# Design review: a minibinder against ribosomal protein uL14c

The binder covered an exposed strand edge on the large ribosomal subunit protein uL14c, along with neighbouring loops where hydrophobic side chains lay among charged ones. Every structure and effect described here was computed, and none rests on a binding measurement.

Target sequence: MIQPQTLLNVADNSGARELMCIRIIGASNRRYAHIGDVIVAVIKEAVPNMPLARSEVVRAVIVRTCKELKRDNGMIIRYDDNAAVVIDQEGNPKGTRIFGAIARELRQLNFTKIVSLAPEVL

Starting design, a minibinder of 63 residues: DNYMLVRVKIEGDLIYQEITIIVKTEEQKDKIVEEIKRRAPPGATYPLIVRDKNGKVLLRWRR

Structure prediction before any mutation:
Amino acid sequence: MIQPQTLLNVADNSGARELMCIRIIGASNRRYAHIGDVIVAVIKEAVPNMPLARSEVVRAVIVRTCKELKRDNGMIIRYDDNAAVVIDQEGNPKGTRIFGAIARELRQLNFTKIVSLAPEVL
Amino acid sequence: DNYMLVRVKIEGDLIYQEITIIVKTEEQKDKIVEEIKRRAPPGATYPLIVRDKNGKVLLRWRR
Repeated sequence: MIQPQTLLNVADNSGARELMCIRIIGASNRRYAHIGDVIVAVIKEAVPNMPLARSEVVRAVIVRTCKELKRDNGMIIRYDDNAAVVIDQEGNPKGTRIFGAIARELRQLNFTKIVSLAPEVL
Repeated sequence: DNYMLVRVKIEGDLIYQEITIIVKTEEQKDKIVEEIKRRAPPGATYPLIVRDKNGKVLLRWRR
């Protein structure tokens, strides 16, 4: 489950490698972030010599979760990590590549640019 | 119950990923396998391995 203080892998080549969730945007009544939620996070690890640095605060979209997703057709899918993609204020990904599979629900939530950069959408 | 556990192993440029998919029917399993094969990037060289709950390989695909 993704909540404040949860650590997340970064699924893009933005330069951030690990994030810690600070808060969930728009979730005044929710304790947990789900696929497609936008979080405010602090960078806990970053690739050297890139614009994004440790301790920087960024926005990110949840693209994978270890929590089971039940889909309308009765299928249940579970990813092997919690992961996010770093975005700008307009919701555009800061990186140019996405690593690994991401949830297909992101397409329905209008993250089409992120979906277009992913190698697998499950 | 008679659910099928399908584990999908994806090896890409920078990460190894394993996804657990639970389906109820052989038809659902076949649809997921075909969807994964269809979405594989053109020209990509990476193994796609699908296993049942007992670890039996149901699909091994490479470009």

The binder's second strand paired with the target's edge, with backbone hydrogen bonds from Thr20 to target Arg78 and from Ile22 to target Ile76. Its side chains covered target Met75, Ile77, Tyr79 and Phe99. The binder's first helix lay alongside, reaching from target Asn73 to Val121 and Leu122. This design was the first lead, and each trial was compared with the current lead, the best design up to that point.

## Trial 1: Q17L

Binder Gln17, in the second strand, rested on target Gly100 and Ala101 and hydrogen-bonded to the Ala101 backbone. The swap was predicted to impair binding and was dropped. The variant could not be placed reliably on the target. Leucine's side chain cannot form that hydrogen bond, which may have mattered in this design.

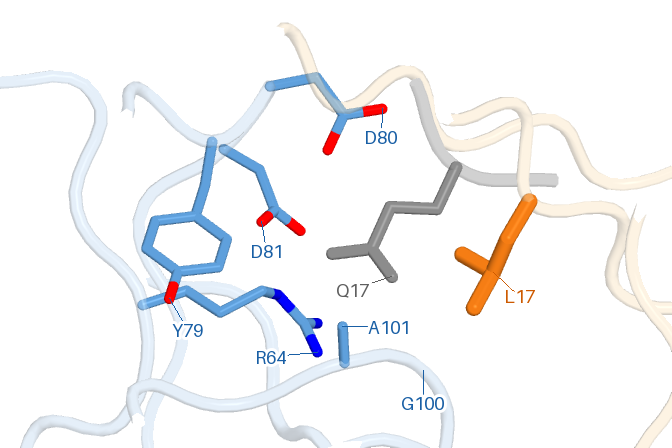
Q17L laid onto the earlier design's pose near target Gly100 and Ala101, with the old side chain gray, the new one orange and target residues blue. In every panel, a dashed line is a polar contact in that particular model; the text follows the consensus of the predictions, so the two can differ.

## Trial 2: L14M+I15Y+Q28L

Binder Leu14, in a loop, had no consistent contact; Ile15, in the second strand, lay against target Phe99; and Gln28, in the helix, hydrogen-bonded to the backbone of target Asn73. The combination was disfavored by the calculation and set aside. No dependable pose emerged. Crowding at position 15 or the loss of the Gln28 amide could have been responsible, but the swaps were not separated.

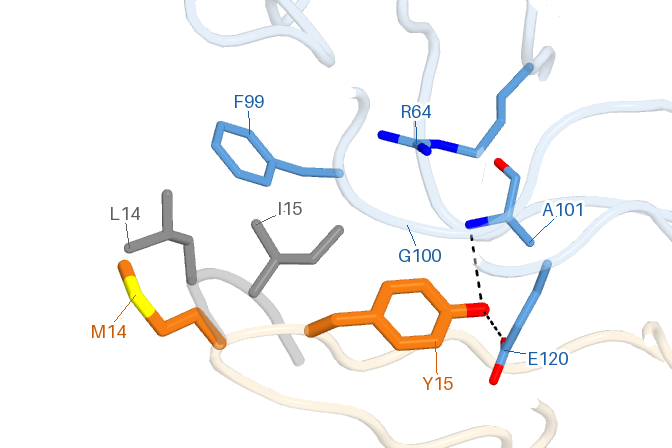
I15Y and L14M near target Arg64, Phe99 and Gly100.

## Trial 3: Y16N+K31E+P41E

Binder Tyr16, in the second strand, grazed target Asp80, and loop residue Pro41 grazed target Glu120. Lys31, in the binder's helix, had no regular partner. The variant was expected to be a stronger binder and became the current lead. Asn16 still only brushed Asp80 and neither glutamate made a lasting contact, although binder Tyr46 now touched target Pro119. Added negative charge may have suited this arginine-rich surface, but no single swap could be credited.

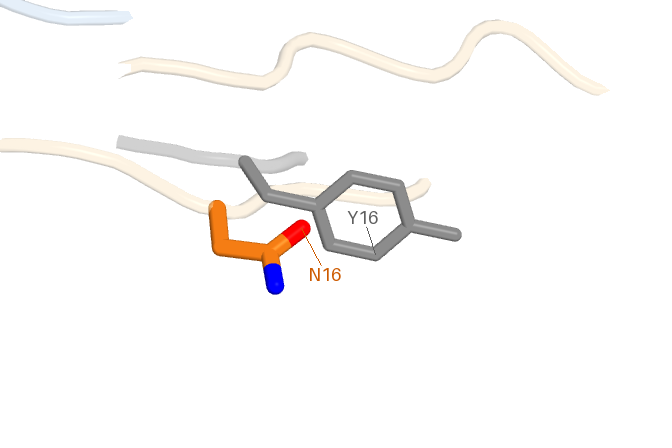
Y16N, with no target residue close enough to be drawn.

## Trial 4: R39I

Binder Arg39, in the helix, leaned on target Val121 and sat near the like charge of target Arg107. Isoleucine was predicted to be harmful, and the lead stood. The model gave no trustworthy pose. A short, branched, nonpolar side chain may have suited both the helix and its charged surroundings poorly.

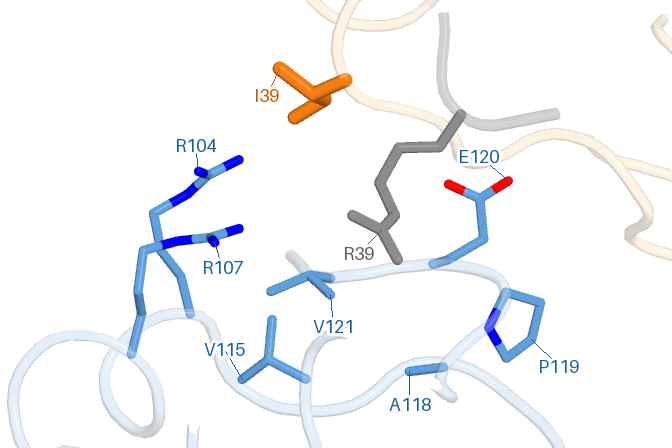
R39I laid onto the earlier design's pose near target Arg107, Pro119 and Val121.

## Trial 5: R39E

This swap reversed the charge of the same arginine, beside target Arg107 and Val121. It was predicted to be harmless but about neutral, so Arg39 stayed. Glu39 formed a salt bridge with Arg107 and gave up the packing against Val121, changes that may have cancelled out.

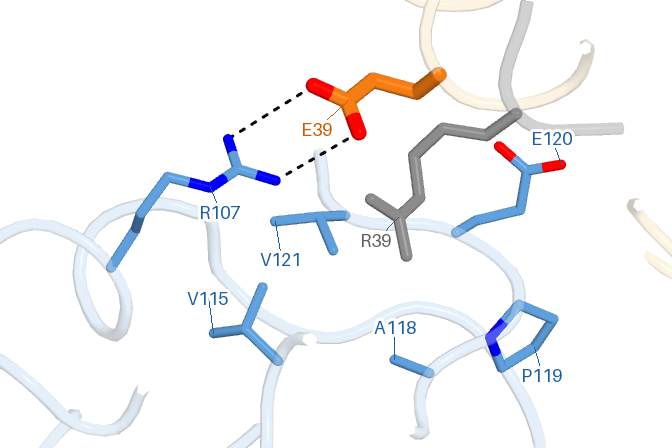
R39E near target Arg107, Glu120 and Val121.

## Trial 6: I15S

In the current lead, binder Ile15 lay against target Gly100. The serine variant was inferior by the score and was discarded. Its position on the target was uncertain. A small polar side chain probably could not cover the exposed glycine surface as isoleucine had.

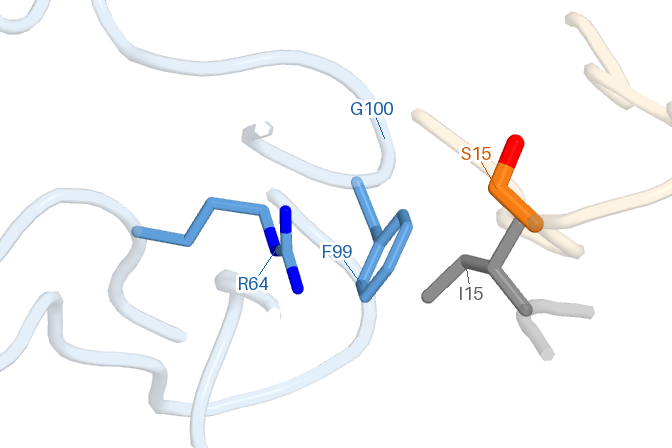
I15S near target Arg64, Phe99 and Gly100.

## Trial 7: E18L

Binder Glu18, in the second strand, hydrogen-bonded through its backbone to target Asp80. Leucine was predicted to improve binding and was carried forward. Its backbone still bonded to Asp80, though no longer to that residue's main chain. Binder Gln28 gained packing against target Met75, binder Arg7 approached the like-charged target Arg78, and binder Tyr46 left target Pro119. The likeliest benefit was the removal of a negative charge beside the aspartate.

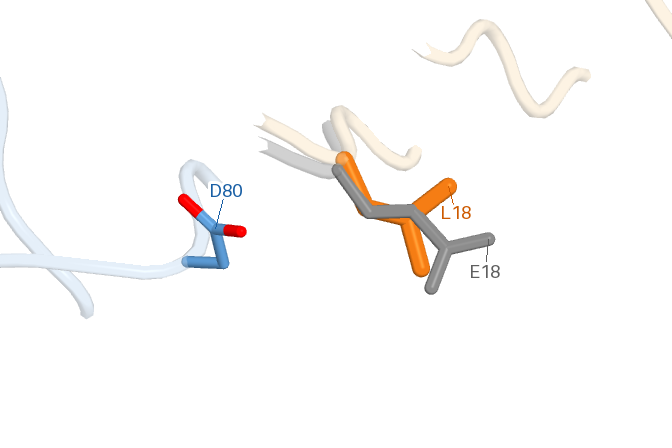
E18L beside target Asp80.

## Trial 8: K24Y+Q28F

Binder Lys24, in a loop, skimmed target Gly74, while Gln28 bonded to the backbone of target Asn73 and rested on Met75. The variant was expected to be a far weaker binder and was not kept. No reliable complex was modelled. The aromatic rings may have crowded this end of the site, and phenylalanine cannot replace the hydrogen bond, but either swap could have done the damage.

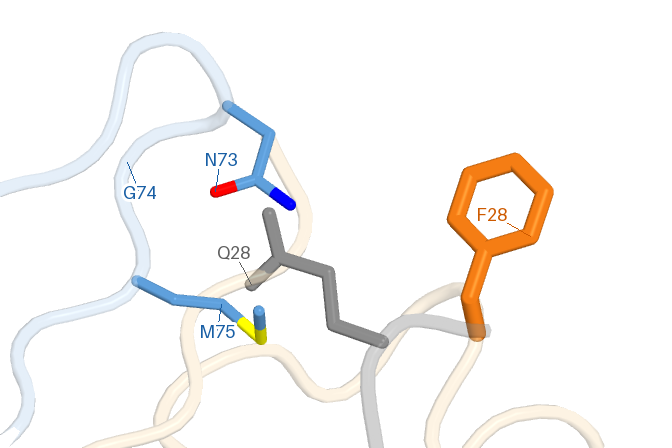
Q28F laid onto the earlier design's pose near target Asn73, Gly74 and Met75.

## Trial 9: Q28E

Here binder Gln28 alone was changed, at its contact with target Asn73 and Met75. The swap was strongly disfavored by the calculation, and glutamine remained. The pose was again unresolved. Glutamate has nearly the same shape but cannot donate a hydrogen bond to a backbone carbonyl, which suggested that this position needed a neutral donor.

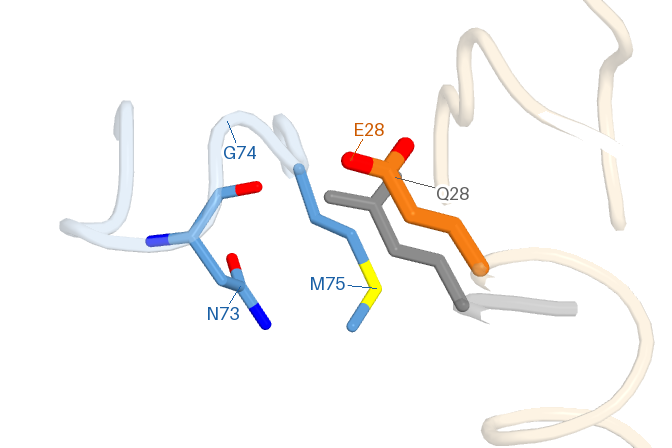
Q28E near target Asn73, Gly74 and Met75.

## Trial 10: R39E

The charge reversal was repeated on the lead that now carried Leu18, where binder Arg39 still sat near target Arg107. It was predicted to impair binding and was dropped. Glu39 formed salt bridges with target Arg104 and Arg107. Binder Tyr46 regained target Pro119, while binder Gln17 and Arg7 drew away from target Arg64 and Arg78, respectively. These contacts did not explain the decline: attractive charge pairs were no guarantee of a better prediction.

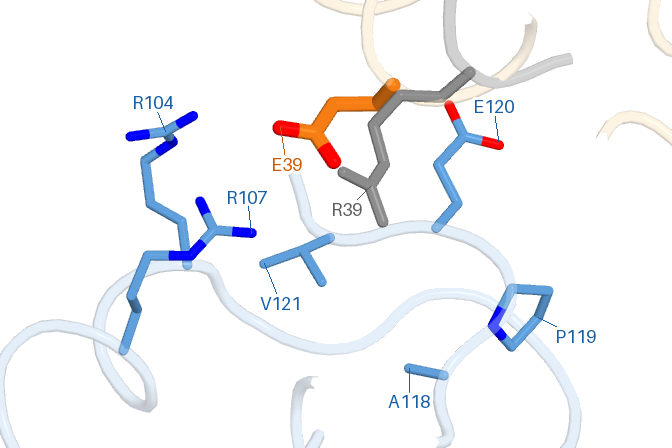
R39E near target Arg104, Arg107 and Pro119.

## Trial 11: I15D

Binder Ile15 now covered both Phe99 and Gly100 of the target. Aspartate was predicted to be harmful, so isoleucine stayed. Asp15 made no persistent contact. As with serine, the likely cost was the loss of hydrophobic cover over this loop.

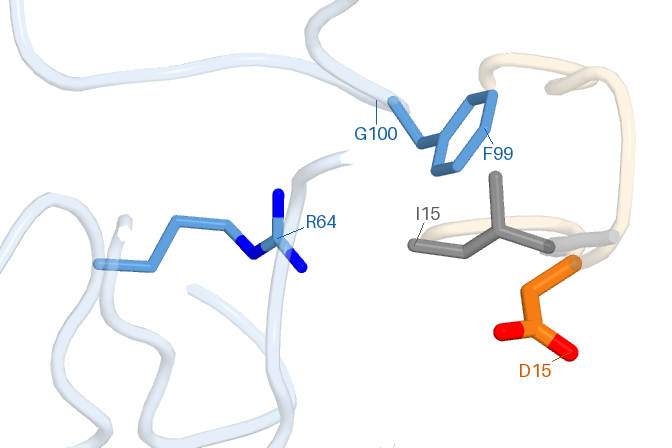
I15D near target Arg64, Phe99 and Gly100.

## Trial 12: I19V

Binder Ile19, midway along the second strand, nestled among target Ile77, Tyr79 and Leu122. The valine variant was superior by the score and became the current lead. Val19 touched the same residues, so the contacts offered no explanation. Valine keeps the branching that suits a strand and, being smaller, may have fitted more easily.

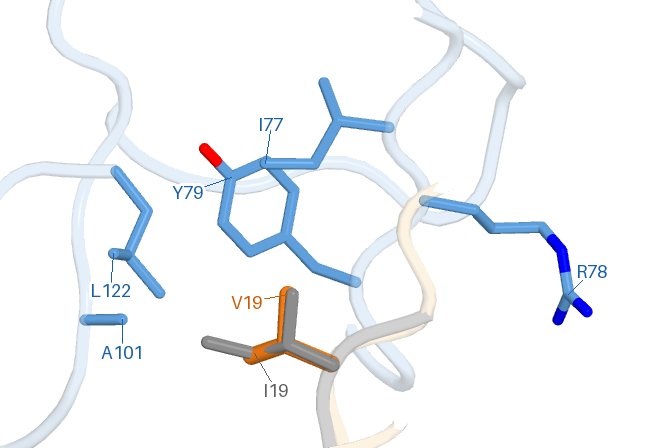
I19V among target Ile77, Tyr79 and Leu122.

## Trial 13: Q17L

In this lead, binder Gln17 touched target Arg64 and Ala101 and still bonded to the Ala101 backbone. The variant was expected to be a weaker binder and was set aside. Leu17 lay against Arg64, Gly100 and Ala101, without the hydrogen bond. Binder Ile10, Lys24 and Glu35 picked up target Gly100, Gly74 and Arg104, respectively, while binder Gln28 lost its packing against target Met75. The new contacts apparently did not repay the losses.

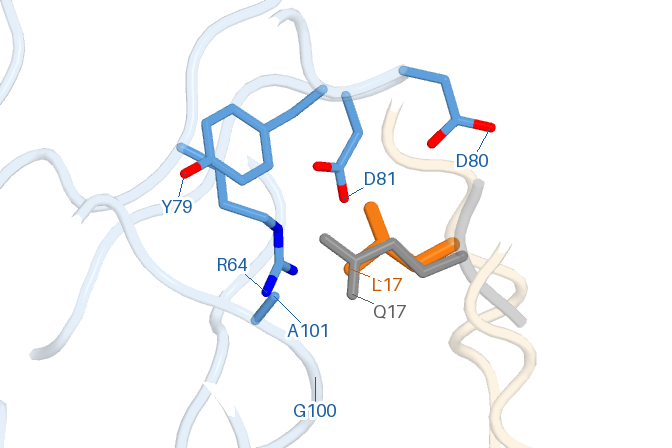
Q17L near target Arg64, Gly100 and Ala101.

## Trial 14: Q17L+I36V

The same swap at binder Gln17, beside target Arg64 and Ala101, was joined by one at helix residue Ile36, which only brushed target Glu120 and Leu122. The pair was favored by the calculation, and both swaps were carried forward. Leu17 rested on Arg64 and Ala101, and Val36 stayed at the margin of the interface. Binder Lys24 settled against target Gly74, and binder Arg39 moved away from target Arg107.

Because Q17L alone had been inferior on this same lead, I36V made the difference, although it was never tried without Leu17. The smaller side chain perhaps let helix and strand settle differently against the target.

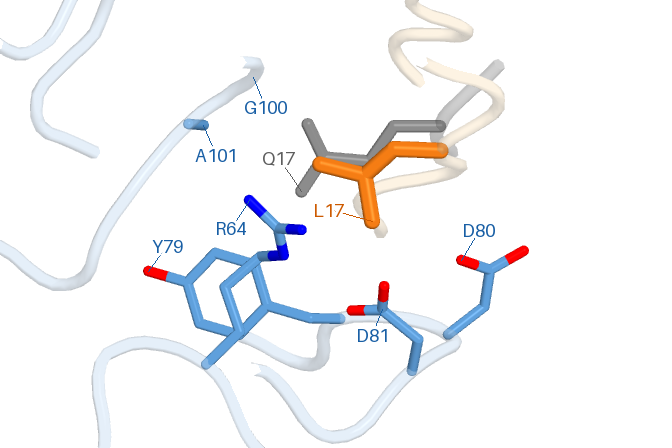
Q17L near target Arg64, Tyr79 and Ala101.

## Trial 15: L14Y

Binder Leu14, in the loop before the second strand, had by now come to lie on target Phe99. Tyrosine was predicted to impair binding severely and was rejected. Tyr14 still touched Phe99, and binder Val8 and Leu17 gained packing on target Leu122 and Gly100. However, binder Glu31 lost a salt bridge with target Arg104, binder Tyr46 left target Glu120, and binder Arg39 returned toward target Arg107. The larger ring may have shifted the whole binder.

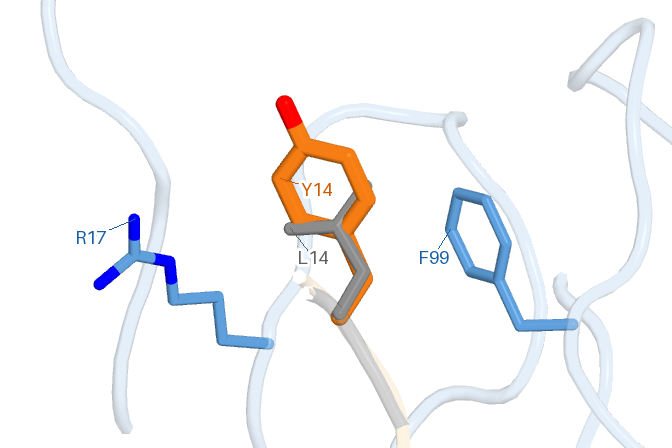
L14Y near target Arg17 and Phe99.

## Trial 16: I10R

Binder Ile10, in the first strand, touched target Gly100. The arginine variant was far inferior by the score, and the lead was unchanged. No credible pose was found. A long, positive side chain probably disturbed nonpolar packing near an already basic surface.

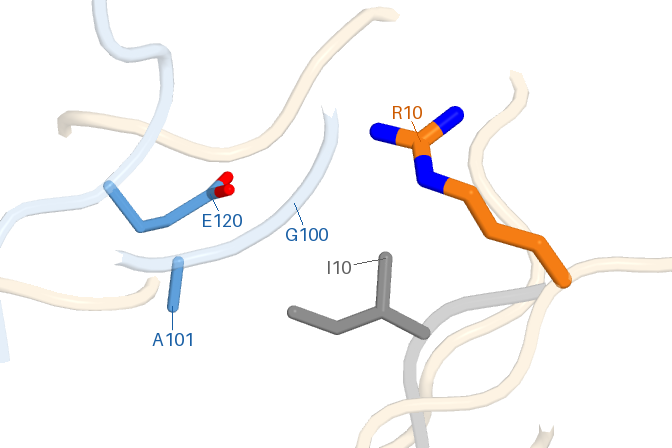
I10R laid onto the earlier design's pose near target Gly100, Ala101 and Glu120.

## Trial 17: P47E

Binder Pro47, in the third strand, had no sustained contact with the target. Glutamate was predicted to be helpful and was kept. Glu47 had no such contact either, but binder Ile21 gained packing against target Met75, and binder Glu35 against target Glu120. The effect was presumably indirect, through a more regular strand or a more negative overall charge.

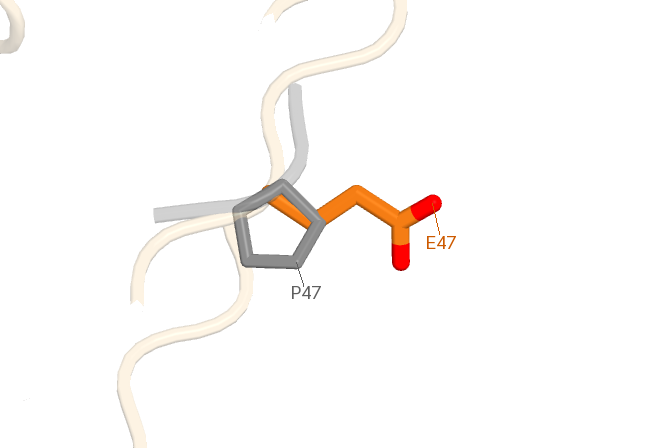
P47E, with no target residue near enough to be drawn.

## The resulting design

The best design carried Y16N+Q17L+E18L+I19V+K31E+I36V+P41E+P47E. It was expected to be a far stronger binder than the start, and its interface was modelled with confidence.

Final sequence: DNYMLVRVKIEGDLINLLVTIIVKTEEQKDEIVEEVKRRAEPGATYELIVRDKNGKVLLRWRR

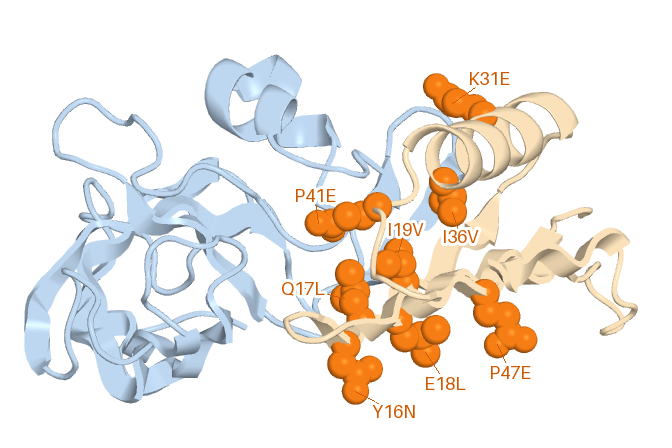
The whole final complex, with the target pale blue, the binder pale orange and the side chains that differ from the start as orange spheres.

## What this target wanted from a binder

The predictions favored a strand that paired with the backbone of target Ile76, Arg78 and Asp80 and presented aliphatic side chains of moderate size. Binder Leu14 and Ile15 covered target Phe99, Val19 sat among target Ile77, Tyr79 and Leu122, and binder Ile21, Val23 and Ile32 surrounded target Met75. Leucine was preferred to glutamate at position 18, and to glutamine at position 17 only alongside Val36.

At the rim, the predictions favored a neutral amide at binder position 28, facing the backbone of target Asn73. Binder Glu31 and Glu41 ended in salt bridges with target Arg104 and Arg97, though neither was tested alone, and an acid at position 39 brought no gain. The calculation argued against small polar or acidic residues at binder position 15, arginine at 10, tyrosine at 14, isoleucine at 39 and glutamate at 28.